The target is a bacterial four-helix bundle protein.

Target sequence: MTELVPMDGHGTHHMAMAPRRRRNLLHQLDVYRCALQLYQAVRRIVSYFPRGEADLRSQMRRASRSVPFNIGEGVGKRGNARAASYEIALGETKEIIVALDCVEIDKLAPFEEVIAAQDLADRCAAMLTKLIGSVDRGRTP

Starting nanobody, numbered sequentially along the chain: QVQLQESGGGLVQAGGSLRLSCAASGNSYILWAMGWYRQAPGKEREFVAAISYNGKTKYADSVKGRFTISRDNAKNTVYLQMNSLKPEDTAVYYCASIVVGYWGQGTQVTVSS

This is the structural model for those sequences.
């Protein structure tokens, strides 16, 4: 029985025993927090895959890790270089969207977890698109 | 902090209806995908319904056609309309933020024959 329990909750309101996070600018960014949640969701999803899906599992693991990496890289850059890093993250996010469609069609993971990941991917892509546009508008007349 | 609070449970006769509400407080990102789960005495918690932020829904086979999940994103609230209730629907009903993994305290639904 694969019940969705995205957290290790026991029905209590208490936050899990997550350690205090290091305070840095990345953890204040909505897009970075969304990308980490997407990464967590994808890692859980691929854990349900049967042996015959090792290639898809590997592809999704790589893409989901690449999204927050490229966001983090872009934050440390300016202008076109920043936008280029965000564009790479956006491409990886869209790869995840396609993969999640395949997961849904092939029923490789619990439906509710798949739609939660699809939500995160869509929102991550929307935020990245907005950030890329904002870099363009804020640079040169 | 995120808090989920269920309400609307109670005692109802078979064939009756109840509407559960789940109000969320805190950071808006908890409103991504939401779900309802239930746990009858002596049984494992089971999936009932889920809704994405954009309104895509899924139901357990045992409740299809009788239950409807909906959301009001402006109020940070998710609903479960339960019609044609059966004694087998008796359980504690929990709402959950699927991504973040927060759960409410639960609300008892008891369906008498």
């Amino acid at each position: 029985m694969t019940e969705l329990v995205p957290m290790d909750g026991h029905g209590t309101h208490h936050m899990a025993m997550a350690p205090r996070r290091r305070r840095n600018l990345l953890h204040q960014l909505d897009v970075y927090r969304c990308a980490l949640q997407l990464y967590q969701a994808v890692r859980r999803i691929v854990s349900y895959f049967p042996r015959g899906e090792a290639d898809l599992r590997s592809q999704m693991r790589r893409a989901s890790r690449s999204v927050p990496f490229n966001i983090g890289e872009g934050v440390g850059k300016r202008g076109n270089a920043r936008a280029a890093s965000y564009e790479i993250a956006l491409g990886e996010t869209k790869e995840i969207i396609v993969a999640l469609d395949c997961v849904e069609i092939d029923k490789l993971a619990p439906f509710e977890e798949v739609i939660a990941a699809q939500d995160l991917a869509d929102r991550c892509a929307a935020m990245l698109t907005k950030l890329i546009g904002s870099v363009d508008r804020g640079r040169t007349p | 902090q995120v808090q989920l609070q269920e309400s609307g449970g109670g005692l109802v006769q078979a064939g009756g209806s109840l509407r559960l509400s789940c109000a969320a407080s805190g950071n808006s990102y908890i409103l991504w995908a939401m779900g309802w789960y239930r746990q009858a005495p002596g049984k494992e918690r089971e999936f009932v319904a889920a809704i994405s932020y954009n309104g895509k829904t899924k139901y357990a086979d045992s409740v299809k056609g009788r239950f409807t999940i909906s959301r009001d994103n402006a109020k940070n609230t998710v609903y479960l309309q339960m019609n044609s209730l059966k004694p087998e629907d008796t359980a504690v009903y929990y709402c959950a933020s699927i991504v973040v993994g927060y759960w409410g305290q639960g609300t008892q639904v008891t369906v008498s024959s």

The structures and binding effects described here, however plausible, were computed and not measured.

## Variant 1: Ala33Gly + Tyr53Asn

In the binder, Ala33 of CDR1 rested against target Ala116, and the backbone of Tyr53 in CDR2 hydrogen-bonded to target Asp119. According to the prediction, the variant bound worse than the starting design. No reliable pose emerged. Glycine may have removed useful packing, but the two mutations could not be separated.

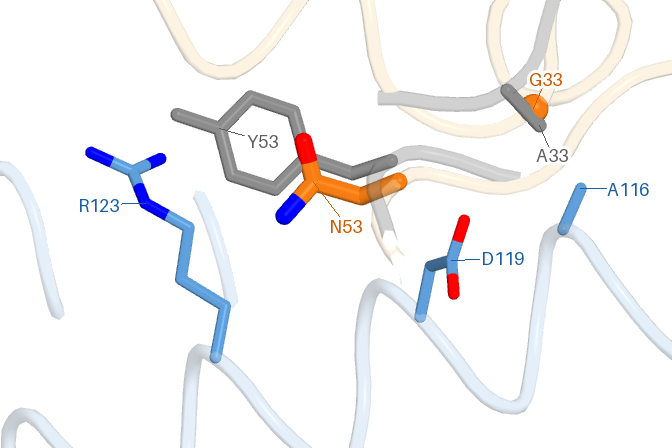
Ala33Gly + Tyr53Asn with target Ala116, Asp119 and Arg123, showing old side chains in gray, new ones in orange and target residues in blue. These views use one predicted model apiece and draw its polar contacts as dashes; the description keeps to bonds found in a majority of the models.

## Variant 2: Tyr53Arg

This mutation also replaced the tyrosine whose backbone bonded to target Asp119. With arginine there, predicted binding got worse, and the complex could not be modelled confidently. Arginine could make the same backbone bond, so the contacts did not explain the loss.

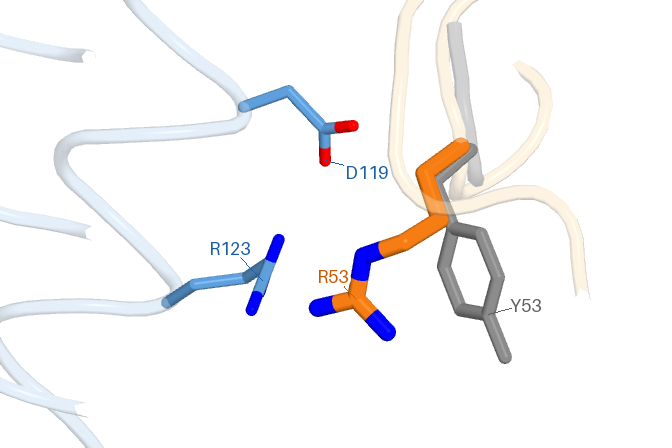
Tyr53Arg with target Asp119 and Arg123.

## Variant 3: Tyr29Ile + Ile98Asp

Tyr29 in CDR1 hydrogen-bonded to target Arg33 and lay against Arg33 and Gln37. Ile98 in CDR3 contacted target Leu4, Glu112 and Ala116. The pair sent predicted binding down and left the pose uncertain. Losing the tyrosine hydroxyl or placing a negative charge near Glu112 could each have been responsible.

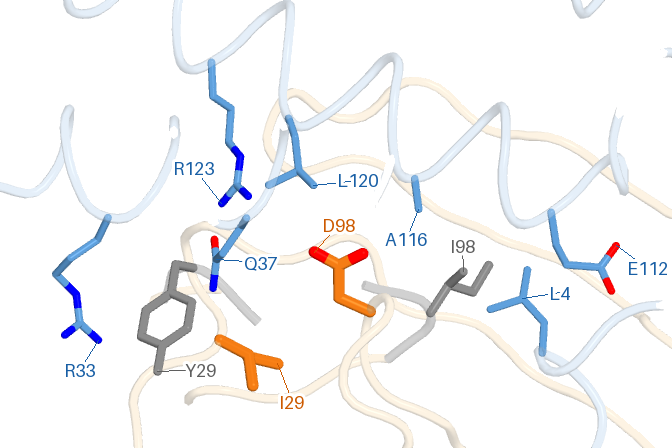
Tyr29Ile + Ile98Asp with target Leu4, Arg33, Gln37, Glu112 and Ala116.

## Variant 4: Lys58Glu + Ile98Ser

Lys58 in CDR2 leaned on target Phe111, while Ile98 met target Leu4, Glu112 and Ala116. The variant was a weaker predicted binder, again without a dependable pose. Both polar replacements of Ile98 had fared poorly, suggesting a need for hydrophobic bulk, though neither was tested alone.

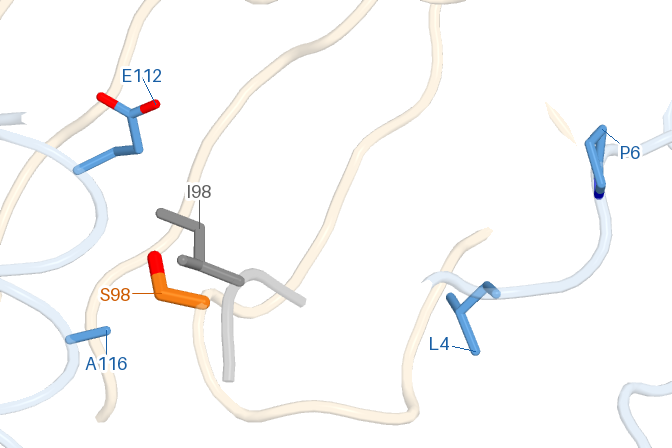
Ile98Ser with target Leu4, Pro6, Glu112 and Ala116.

## Variant 5: Lys58Gly

Here the side chain lying against target Phe111 was removed. The variant was predicted to bind far better than the start and became the working design. Gly58 only grazed Phe111, but the binder shifted: its Ala50 reached target Glu112, while its Trp32 left target Leu120. The long lysine had probably obstructed a better fit.

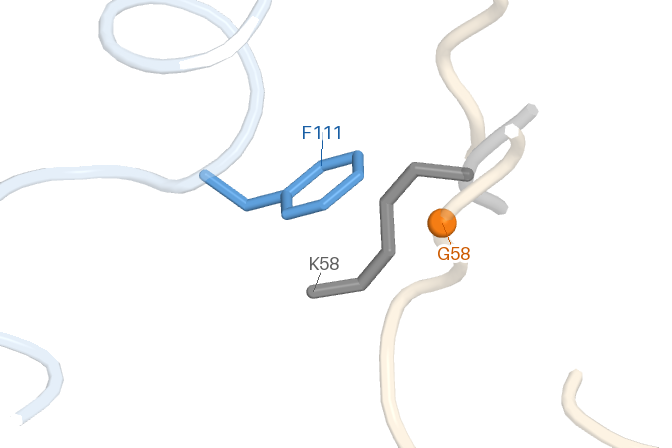
Lys58Gly with target Phe111.

## Variant 6: Thr57Ala + Gly101Arg

Thr57 in CDR2 brushed target Phe111, and Gly101 in CDR3 had no consistent contact. With these mutations, predicted binding got far better, and both were carried forward.

Ala57 remained marginal. Arg101 formed a salt bridge with target Glu113, hydrogen-bonded to the Glu3 backbone, and lay against Leu4 and Arg44, despite the latter's like charge. In the shifted pose, binder Tyr37 hydrogen-bonded to target Glu112, and binder Trp103 met target Leu4. The contacts pointed toward arginine, although this pair could not assign the credit.

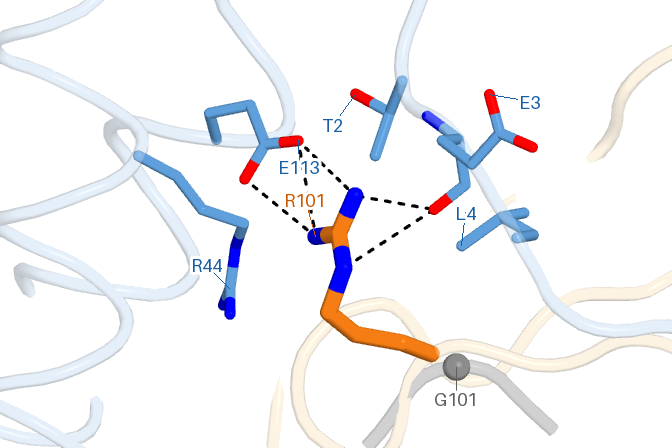
Gly101Arg with target Glu3, Leu4, Arg44 and Glu113, the old binder laid onto the new pose.

## Variant 7: Leu31Phe

Leu31 in CDR1 made no lasting contact with the target. Phenylalanine left predicted binding about flat and was not adopted. The ring found no steady partner either, which probably explained the indifference. Elsewhere, binder Tyr37 lost its bond to target Glu112, and binder Lys56 left target Ile115, at no evident cost.

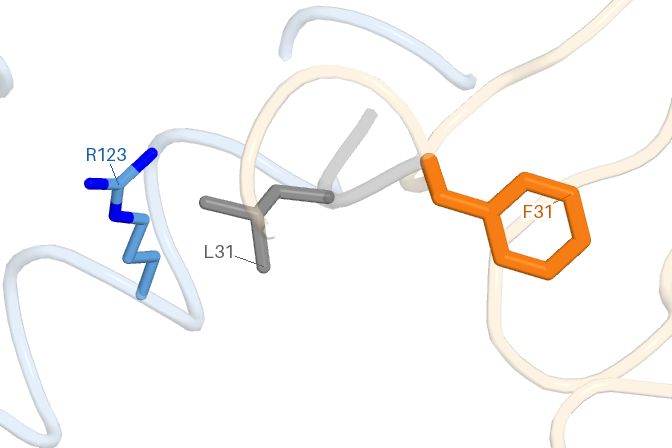
Leu31Phe with target Arg123.

## Variant 8: Ser52Ala + Arg101Lys

Ser52 in CDR2 sat against target Ile115, and Arg101 engaged target Glu3, Leu4, Arg44 and Glu113. This variant was a weaker predicted binder than the working design.

Ala52 still met Ile115. Lys101 kept the salt bridge and the Arg44 contact but lost Glu3 and Leu4. The pose moved, and other contacts disappeared, including binder Lys56's hydrogen bond to target Gln118. Lysine may have lacked the reach and hydrogen-bonding range of arginine, though Ser52Ala could also have contributed.

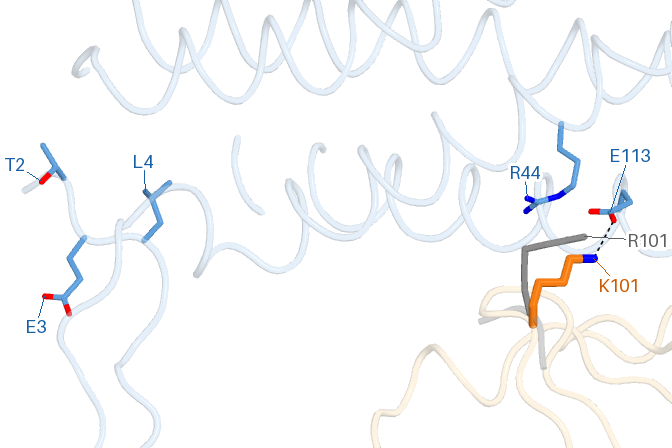
Arg101Lys with target Glu3, Leu4, Arg44 and Glu113.

## Variant 9: Ala33Pro

Ala33 now nestled against target Ile115 and Ala116, with a backbone hydrogen bond to Asp119. According to the prediction, the proline variant bound worse than the working design. Pro33 retained only Ala116, and new contacts from binder Tyr29 to target Cys34 and Leu120 did not compensate. Proline has no backbone NH to donate, which likely cost the Asp119 bond.

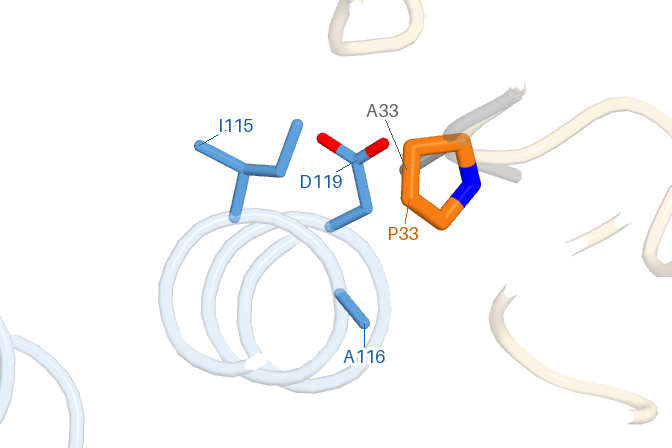
Ala33Pro with target Ile115, Ala116 and Asp119.

## Variant 10: Lys56Tyr

Lys56 in CDR2 made a salt bridge with target Glu104, hydrogen-bonded to Gln118, and lay across Phe111 and Ile115. With tyrosine, predicted binding stayed about where it was, and lysine was retained. Tyr56 hydrogen-bonded to Glu104 and packed against it, Phe111 and Ile115. A hydrogen-bond donor with a ring apparently substituted for the charge.

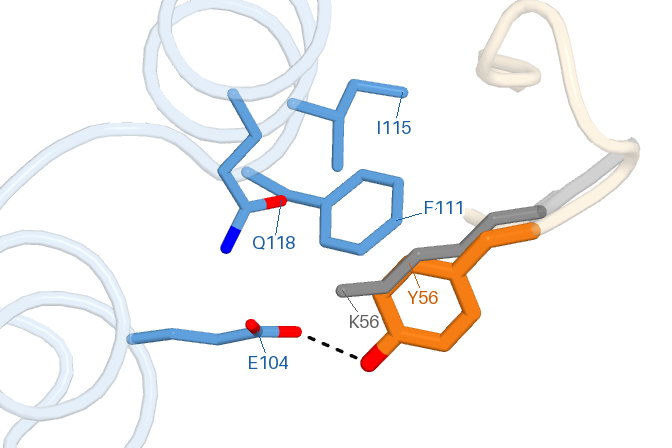
Lys56Tyr with target Glu104, Phe111, Ile115 and Gln118.

## Variant 11: Ser52Lys + Gly58Leu

Ser52 contacted target Ile115, while Gly58 scarcely reached target Phe111. Together, the mutations sent predicted binding sharply down.

Lys52 kept Ile115 and gained a salt bridge with target Glu104, while Leu58 only skimmed Glu104 and Ile115. The pose shifted: binder Phe47 traded target Glu112 for Phe111, Ala50 lost Phe111, and Trp32 lost Asp119. Bulk at either position may have displaced the binder, outweighing the new salt bridge.

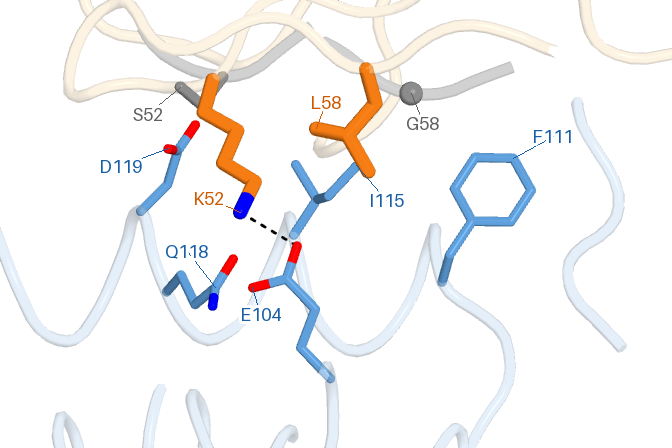
Ser52Lys + Gly58Leu with target Glu104, Phe111, Ile115 and Asp119.

## Variant 12: Ala50Tyr

Ala50 in CDR2 fitted against target Phe111 and Glu112. The tyrosine variant was a far weaker predicted binder than the working design. Tyr50 lay on target Ile115 and Ala116 instead. As the pose moved, binder Ala33 and Ser52 lost Ile115, and Trp32 lost target Asp119. The ring was probably too large for this close approach.

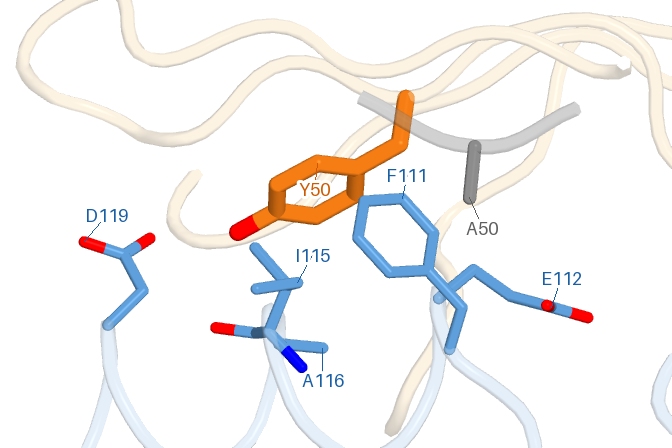
Ala50Tyr with target Phe111, Glu112, Ile115 and Ala116.

## Variant 13: Lys56Arg + Tyr102Trp

Lys56 engaged target Glu104, Phe111, Ile115 and Gln118, and Tyr102 in CDR3 touched target Met7. The variant was predicted to bind much like the working design, which stayed unchanged. Arg56 preserved the salt bridge and hydrogen bond but not the packing, while Trp102 just grazed target Met15. Keeping the polar contacts may have sufficed, although opposing effects could have cancelled.

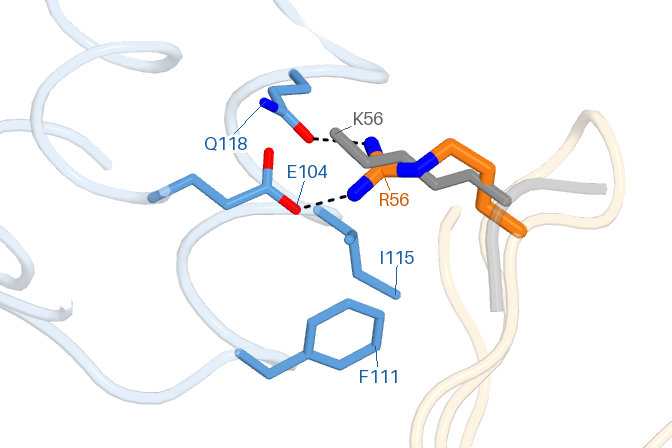
Lys56Arg with target Glu104, Phe111, Ile115 and Gln118.

## Variant 14: Arg101Ile

Arg101 paired with target Glu113, bonded to the Glu3 backbone, and touched Leu4 and Arg44. With isoleucine, predicted binding got far worse. Ile101 kept only Leu4, and binder Val99 lost target Ala116. This single mutation showed that arginine mattered, probably through polar contacts that hydrophobic packing could not replace.

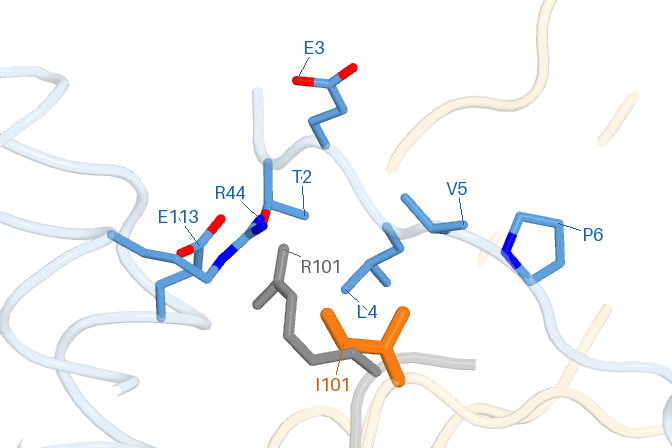
Arg101Ile with target Glu3, Leu4, Arg44 and Glu113.

## Variant 15: Trp32Leu

Trp32 in CDR1 lay against target Asp119, Leu120 and Arg123. Leucine brought predicted binding up, and the variant became the working design.

Leu32 touched the same residues. Binder Ser28 gained a hydrogen bond to target Arg123, and binder Tyr29 packed against target Cys34 and bonded to its backbone. The Tyr37 bond to Glu112 and the Lys56 contact with Ile115 were lost. The smaller side chain probably let CDR1 settle more closely.

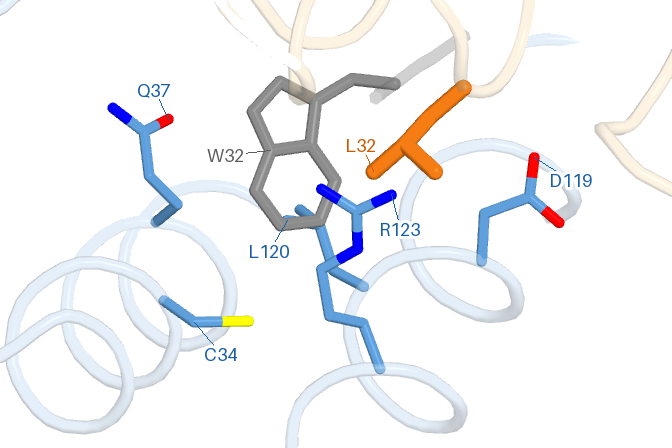
Trp32Leu with target Cys34, Asp119, Leu120 and Arg123.

## The final design

The best design carried Trp32Leu + Thr57Ala + Lys58Gly + Gly101Arg. It had a confidently modelled interface and was predicted to bind far better than the start.

Final sequence: QVQLQESGGGLVQAGGSLRLSCAASGNSYILLAMGWYRQAPGKEREFVAAISYNGKAGYADSVKGRFTISRDNAKNTVYLQMNSLKPEDTAVYYCASIVVRYWGQGTQVTVSS

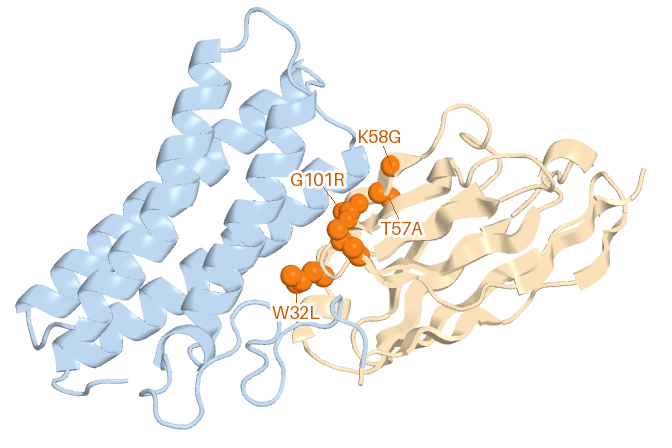
The whole final complex, with the target pale blue, the binder pale orange and side chains that differ from the start as orange spheres.

## What the predictions favor

The interface centered on the target's helical surface from Phe111 to Arg123. Against it, the predictions favored small binder residues: Gly58 near Phe111, Ala50 against Phe111 and Glu112, and Ala33 against Ile115 and Ala116, with its backbone available to Asp119. Leucine suited position 32 better than tryptophan, and Tyr53 was best left alone. Evidence for a small residue at 52, a hydrophobic one at 98 and tyrosine at 29 came only from paired mutations.

Around this core, the predictions favored Arg101 reaching target Glu113 and a long hydrogen-bond donor at 56 facing target Glu104. They argued against bulk at 50 or 58, proline at 33, and a purely hydrophobic side chain at 101.